Mutating a nanobody against bacterial YciH

The target was the bacterial stress response translation initiation inhibitor YciH: MAKNSRLVYSSDTGRVPQPKKQAAAPTGDGIARVRREKKGRGGKTVTTISGLRLSAAELKTLASELKRKCGSGGSVVDGVIEIQGDKVDVVLAELAKRDYQAKRAGG

The starting nanobody, numbered sequentially along its chain, was: EVQLVESGGGLVQPGGSLTLSCAASGFTFSDYRMAWYRQAPGKKRELVAFIYRSGITNYMDSVKGRFTISRDNAKNSVYLQMNSLRAEDTAVYYCAAGLPGGPYDSWGQGTLVTVSS

Predicted structure:
């Protein structure tokens, strides 16, 4: 079923204005998905963590701790933590220490 | 039925110390990560520190080295020891609880900390 073409919000009043991406609520089921990916030209390896329903401040703090434990750079983009390199196993271990439910995700 | 009750706020001079406490009831405290947030007049509420169920702690840069969060699961309580207080620490401090991976969905009513000479 294609659901993404007309109304964002069903109503008997007609058309919804174009939505603003101002709502900062994180998306996901609260289970972290840890994935090795290739990004950009050259296909550099990154490890991504998605699915957590944390605030931006908490995500930034978690990302900082993961960067430190992995010994690599990283950032938070649109609620997803990115860590440079193939760090899936380190990330899974660190998430488990913090009581997150987490799984390796593969595409 | 879920309740978080903060205490320990007050007026203190710069360089002073306070200990905030948060007593929890109505849920299984040991299943939750706990946080302290604060809101200064005219500002958005901001994260100060949080502690996982495991006891691992995290702090915002503005309070690292001065504040210590801790928890006592036997007493269903979380604490914030605040040392070397500064005027910019003046705020209402809130205790919050959330399941791992989820949002903070339980909040206290807050306790006021005023740092002024």
């Amino acid at each position: 079923m294609a659901k993404n073409s007309r109304l964002v919000y069903s109503s008997d009043t007609g058309r919804v204005p174009q939505p603003k991406k101002q709502a900062a609520a994180p998306t996901g089921d609260g289970i972290a998905r840890v994935r090795r990916e290739k990004k950009g030209r050259g296909g550099k390896t990154v490890t991504t963590i998605s699915g957590l329903r944390l605030s931006a401040a908490e995500l930034k703090t978690l990302a900082s701790e993961l960067k430190r434990k992995c010994g690599s750079g990283g950032s938070v983009v649109d609620g997803v933590i990115e860590i440079q390199g193939d760090k899936v196993d380190v990330v899974l271990a660190e998430l488990a220490k913090r009581d997150y439910q987490a799984k390796r995700a593969g595409g | 039925e879920v309740q978080l009750v903060e205490s320990g706020g007050g007026l203190v001079q710069p360089g002073g110390s306070l200990t905030l406490s948060c007593a929890a009831s109505g849920f299984t405290f040991s299943d939750y990560r706990m946080a302290w947030y604060r809101q200064a007049p005219g500002k958005k509420r901001e994260l100060v520190a949080f502690i996982y169920r495991s006891g691992i702690t995290n702090y915002m840069d503005s309070v690292k080295g001065r504040f210590t969060i801790s928890r006592d699961n036997a007493k269903n309580s979380v604490y914030l020891q605040m040392n070397s207080l500064r005027a910019e620490d003046t705020a209402v401090y809130y205790c919050a609880a959330g399941l791992p991976g989820g949002p903070y969905d339980s909040w206290g009513q807050g306790t006021l900390v005023t740092v002024s000479s």

All structures and effects on binding are computational calls from a structure prediction model, not measurements.

The first step was Y52Q/G101M. In the nanobody's CDR2, Tyr52 lay against target Arg98 and Tyr100 and hydrogen-bonded to the latter, while Gly101 in CDR3 shared a backbone hydrogen bond with target Arg53. Predicted affinity was far lower. The variant could not be placed reliably on the target, and either mutation could have been responsible.

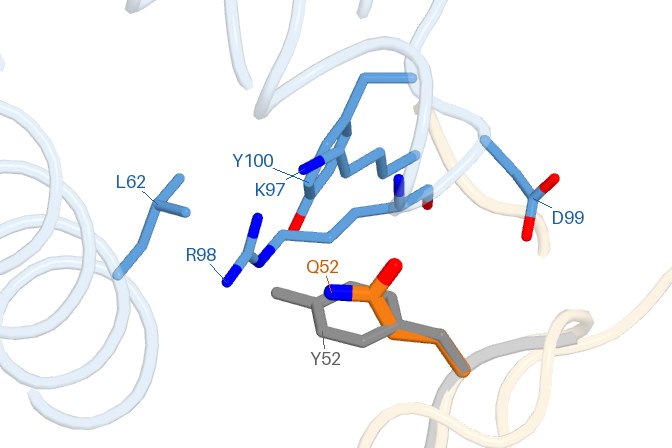
Y52Q is overlaid on the earlier pose near target Leu62, Lys97, Arg98, Asp99 and Tyr100, with the old side chain gray, the new one orange and the target blue. These views use one predicted model apiece and draw its polar contacts as dashes; only those that persist from model to model count as bonds in the text.

G101Q/Y104H changed the same glycine along with CDR3's Tyr104, which rested on target Glu58 and hydrogen-bonded to it. The result was a large predicted loss, with no trustworthy binding mode. Glutamine may have crowded the backbone contact, or histidine may have fallen short of Glu58.

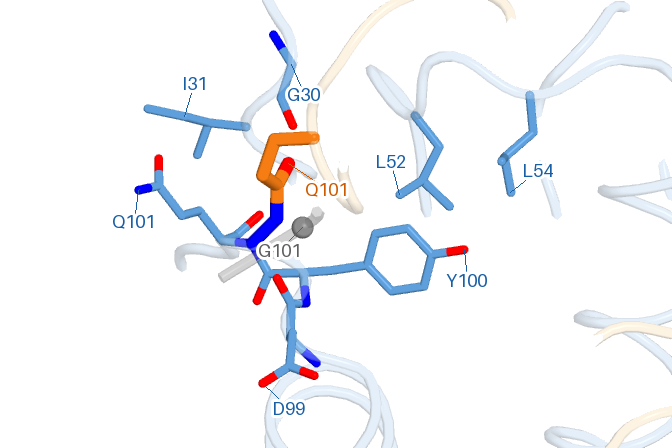
G101Q is shown with target residues including Gly30, Leu52, Leu54 and Tyr100.

D31K/T57A altered Asp31 in CDR1 and Thr57 in CDR2, neither in steady contact with the target. It ranked higher and became the working design. The new residues made no steady contact either, so the contacts do not explain the gain, and neither mutation can be credited alone.

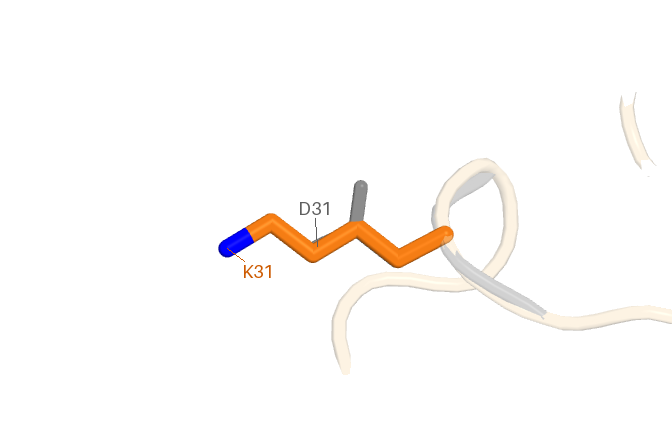
D31K is shown with the old binder overlaid on the new pose and no target residue near enough to draw.

Next, R53H/P100W replaced the nanobody's Arg53 and Pro100, both of which leaned on target Asp99. Predicted binding was much weaker. His53 made a backbone hydrogen bond to Asp99 and Trp100 met target Gln101, but the binder shifted and its framework Leu47 left Glu58. The bulky indole may have displaced the loop, though it was not tested alone.

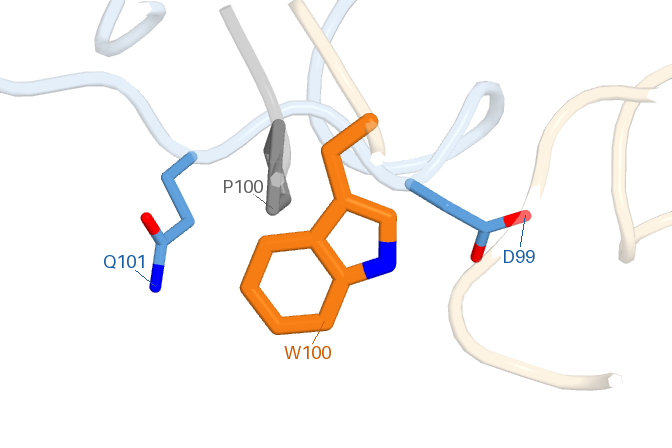
P100W is shown beside target Asp99 and Gln101.

Y52D put a carboxylate in place of the ring lying against target Arg98 and Tyr100. It ranked far lower. In a shifted pose, Asp52 kept both neighbors and the hydrogen bond, and even formed a salt bridge with Arg98. The nanobody's Arg33 gained target Leu54, while its Pro100 lost Asp99. A charge pair apparently could not replace the broad aromatic surface.

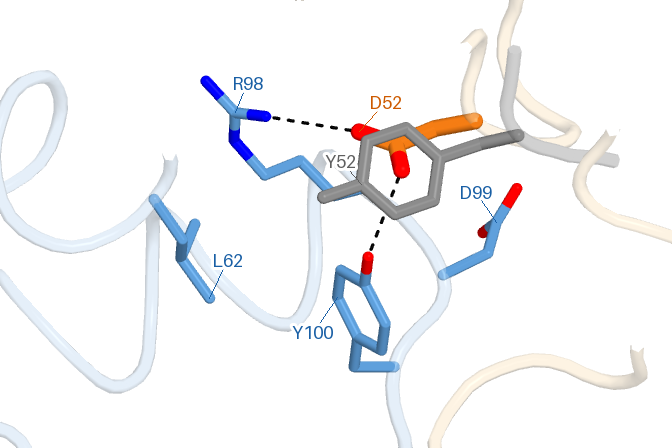
Y52D is shown with target Leu62, Arg98, Asp99 and Tyr100.

A57P/L99R changed Ala57 in CDR2 and Leu99 in CDR3, neither of which had a steady partner on the target. The pair was predicted to be very harmful. The pose moved, though neither new residue engaged the target. The contacts give no explanation, but a change in loop shape is possible.

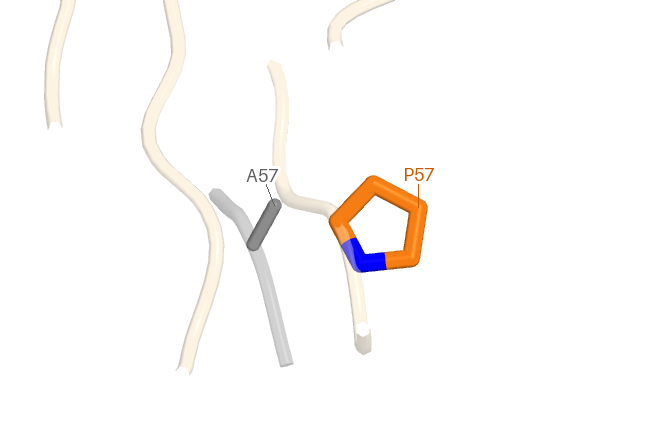
A57P is shown with no target residue close enough to draw.

R53I exchanged the CDR2 arginine resting on target Asp99 for a branched hydrophobic residue. Predicted affinity was higher, and the mutation joined the working design. The pose adjusted, with Ile53 still against Asp99 and now hydrogen-bonding to it through the binder's backbone. The arginine's original salt bridge to Asp99 was already absent after D31K/T57A, so its charge was probably contributing little.

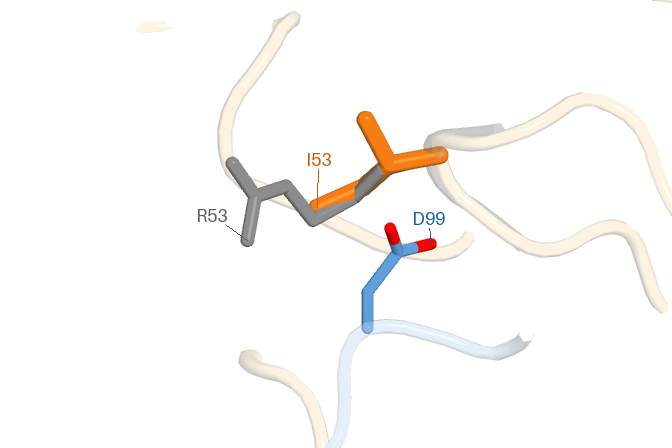
R53I is shown at target Asp99, with the old binder overlaid on the new pose.

F50K replaced the nanobody's Phe50, which covered Glu58 and Thr61 on a target helix. A large predicted loss followed, and the model found no dependable placement. Although lysine could in principle pair with Glu58, this patch seemed to need the flat, nonpolar ring.

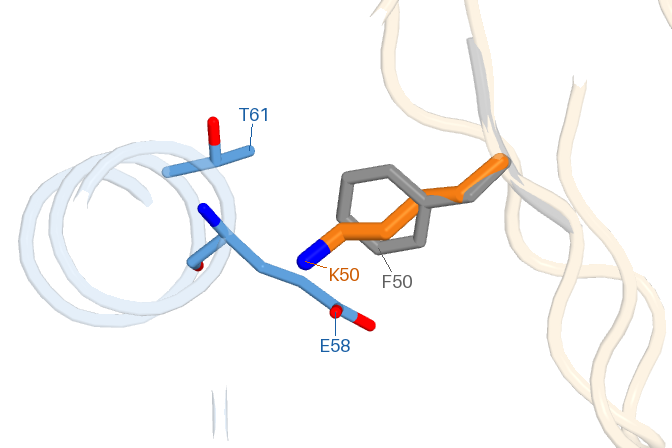
F50K is overlaid on the earlier pose beside target Glu58 and Thr61.

Y52Q/I53H changed two CDR2 neighbors, the tyrosine on target Arg98 and Tyr100 and the isoleucine on Asp99. It ranked far below the working design. Gln52 hydrogen-bonded to Tyr100 and the Arg98 backbone, His53 touched Asp99, and the repositioned binder gained hydrogen bonds elsewhere. However, its Ser54 and Ile56 both lost target Lys97, and Pro100 lost Asp99. As with Y52D, new polar contacts seemed a poor trade for the original fit.

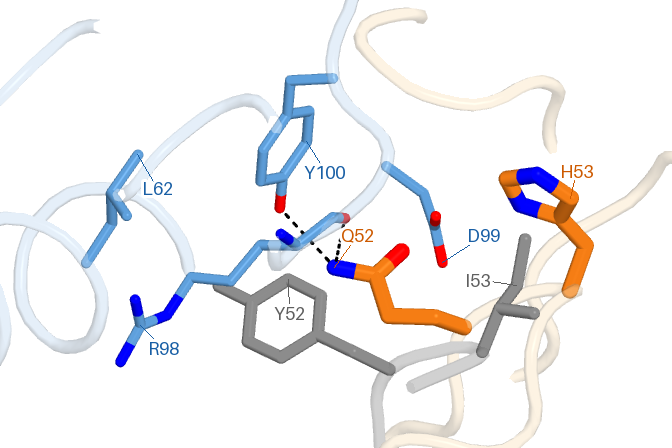
Y52Q/I53H is shown with target Leu62, Arg98, Asp99 and Tyr100.

I56W enlarged the CDR2 residue sitting against target Lys97 and Arg98. Predicted binding was far weaker. Trp56 retained only Arg98, and as the binder moved, Ser54 lost its hydrogen bond to the Lys97 backbone and Leu47 parted from Glu58. Tryptophan was probably too large to let this loop settle against the helix end.

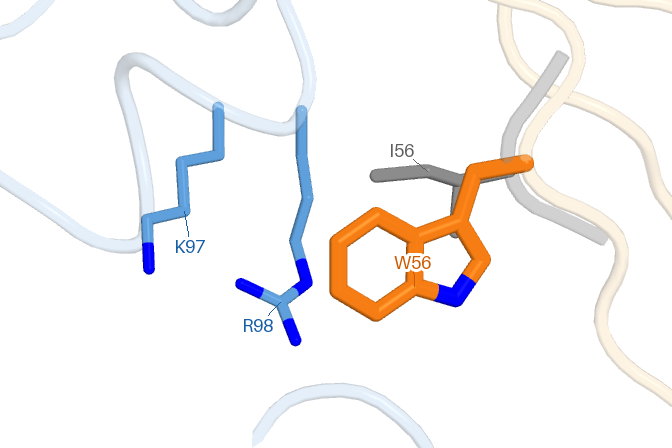
I56W is shown at target Lys97 and Arg98, with the old binder overlaid on the new pose.

R33Y/G102E changed CDR1's Arg33, which formed a salt bridge with target Glu58, and CDR3's Gly102, which only grazed target Arg53 and Leu54. Predicted affinity was much lower, and the binding mode became uncertain. Losing the salt bridge is a plausible cause, but the added glutamate may also have contributed.

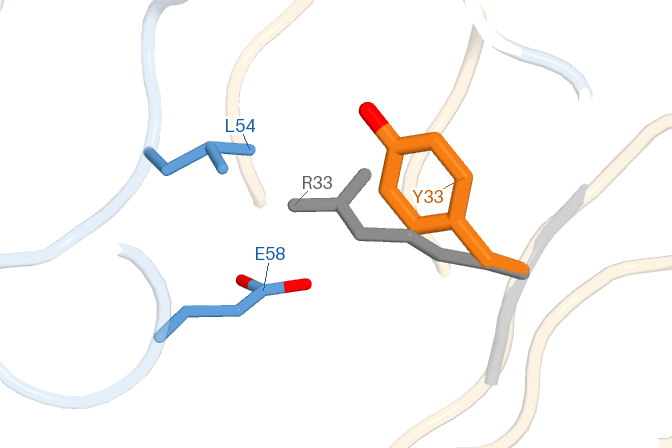
R33Y is overlaid on the earlier pose near target Leu54 and Glu58.

G102Y placed an aromatic ring at that same lightly engaged glycine. This gave a predicted gain and was carried forward. Tyr102 lay against target Asp29, Gly30 and Arg53 and hydrogen-bonded to the Asp29 backbone. The accompanying shift cost Ile53 its backbone hydrogen bond and took Leu47 off target Ala57 and Glu58, but the new reach across the target's loops apparently outweighed those losses.

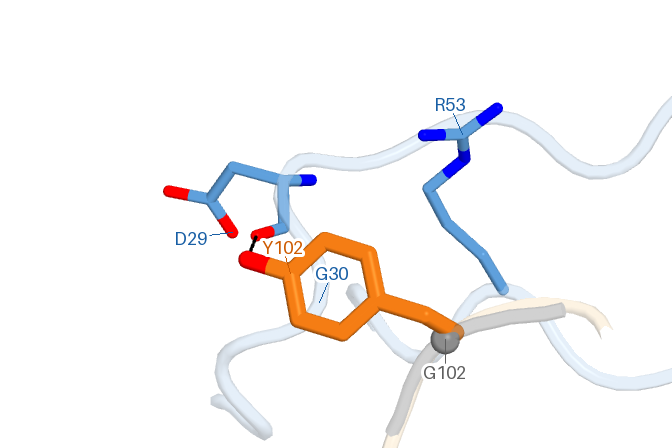
G102Y is shown with target Asp29, Gly30 and Arg53, with the old binder overlaid on the new pose.

G101F put a ring one position earlier, on the glycine whose backbone bonded to that of target Arg53. It was predicted to be very harmful, and no convincing complex emerged. Such a close approach of main chains probably left little room for a side chain.

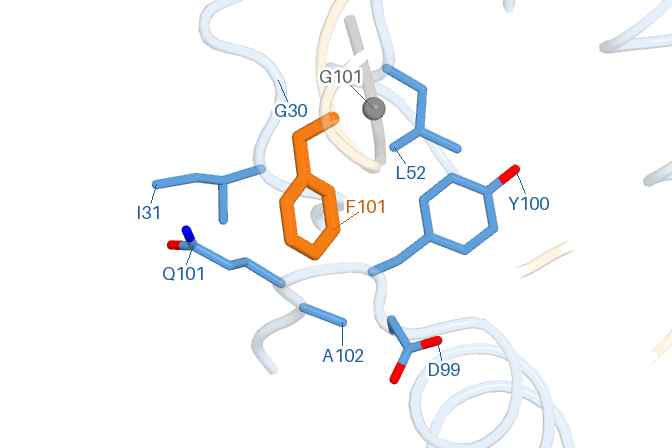
G101F is overlaid on the earlier pose among target residues including Gly30, Ile31, Leu52 and Tyr100.

F50L/D105N changed the nanobody's ring over target Glu58 and Thr61, together with CDR3's Asp105, which had no steady target contact. The variant ranked far lower. In the altered pose Leu50 reached Glu58 but not Thr61, Asn105 remained unengaged, and Ile53 recovered its backbone hydrogen bond to Asp99. Poorer coverage of the helix was probably part of the cost.

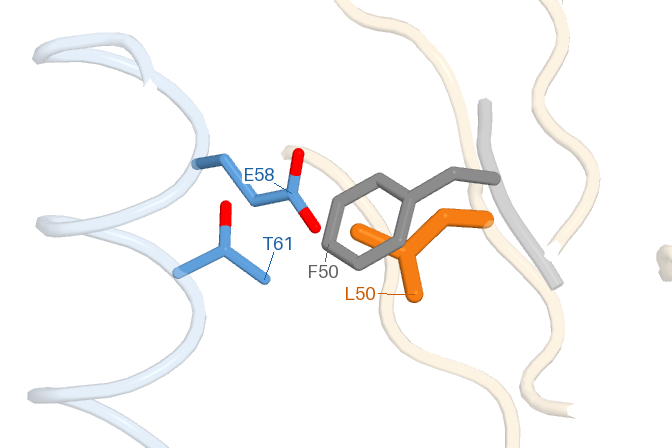
F50L is shown against target Glu58 and Thr61.

F50L was then made alone, removing the same ring while keeping Asp105. Predicted binding was weaker than for the working design, though the loss was smaller than with the pair. Leu50 again missed Thr61, and neither the restored Ile53 hydrogen bond nor a new contact between binder Asn58 and target Glu65 compensated. Leucine thus seemed only a partial substitute for the ring, and D105N probably added a penalty that its contacts do not explain.

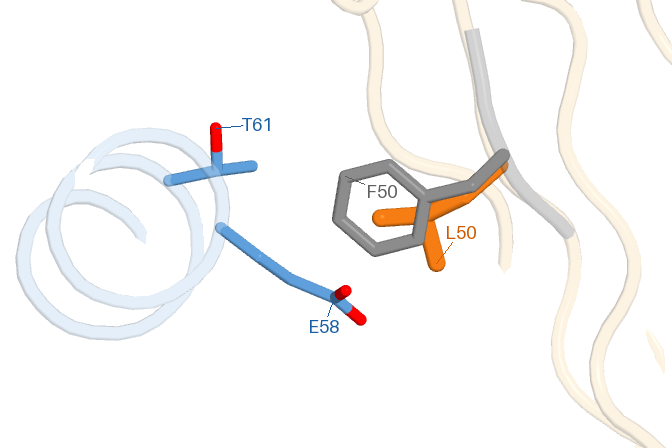
The single mutation F50L is shown with target Glu58 and Thr61.

G101D introduced a short acidic side chain at the glycine paired with the backbone of target Arg53. The predicted loss was large, and the nanobody had no reliable pose. Methionine, glutamine, phenylalanine and aspartate had all fared alike here, the latter two as single mutations. That suggests a need for glycine's small size or backbone freedom.

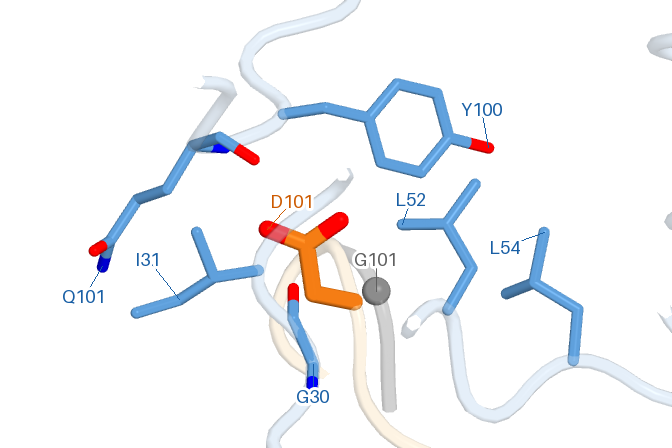
G101D is overlaid on the earlier pose among target residues including Gly30, Leu52, Leu54 and Tyr100.

The best design overall carried D31K/R53I/T57A/G102Y, ranked far higher than the start and had a confidently predicted interface: EVQLVESGGGLVQPGGSLTLSCAASGFTFSKYRMAWYRQAPGKKRELVAFIYISGIANYMDSVKGRFTISRDNAKNSVYLQMNSLRAEDTAVYYCAAGLPGYPYDSWGQGTLVTVSS

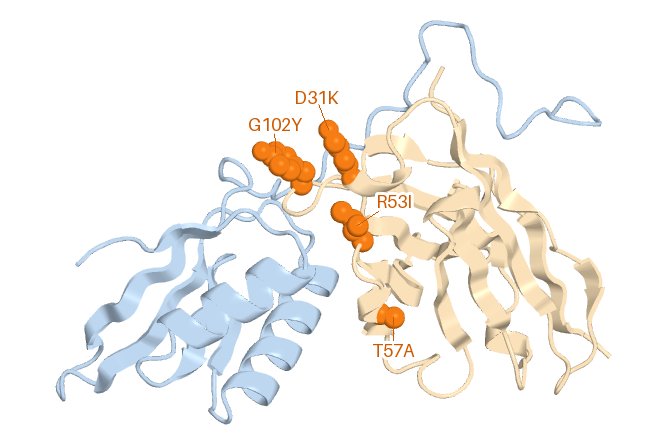
The final complex is shown with the target pale blue, the binder pale orange and the side chains that differ from the start as orange spheres.

The predictions favored a binder that held three neighboring parts of YciH. On the helix bearing Glu58 and Thr61, the nanobody supplied a positive charge from Arg33, a hydrogen-bonding ring from Tyr104 and an aromatic face from Phe50, with Asn58 also touching Thr61. Of these, only Phe50 was tested alone. Along target Lys97 to Tyr100, they favored the binder's aromatic Tyr52 and moderately sized hydrophobic side chains at 53 and 56, supported by Ser54's hydrogen bond and by Pro100. At the target loops bearing Asp29, Gly30 and Arg53, they favored glycine at binder position 101 for backbone pairing, followed by Tyr102 and Pro103 lying against the surface.

The predictions argued against adding a side chain at binder position 101, trading the rings at 50 and 52 for smaller or charged groups, and putting tryptophan at 56. An extra salt bridge or hydrogen bond did not rescue variants that gave up those rings. The added bulk that did bring a predicted gain was at position 102, where the binder had scarcely reached the target.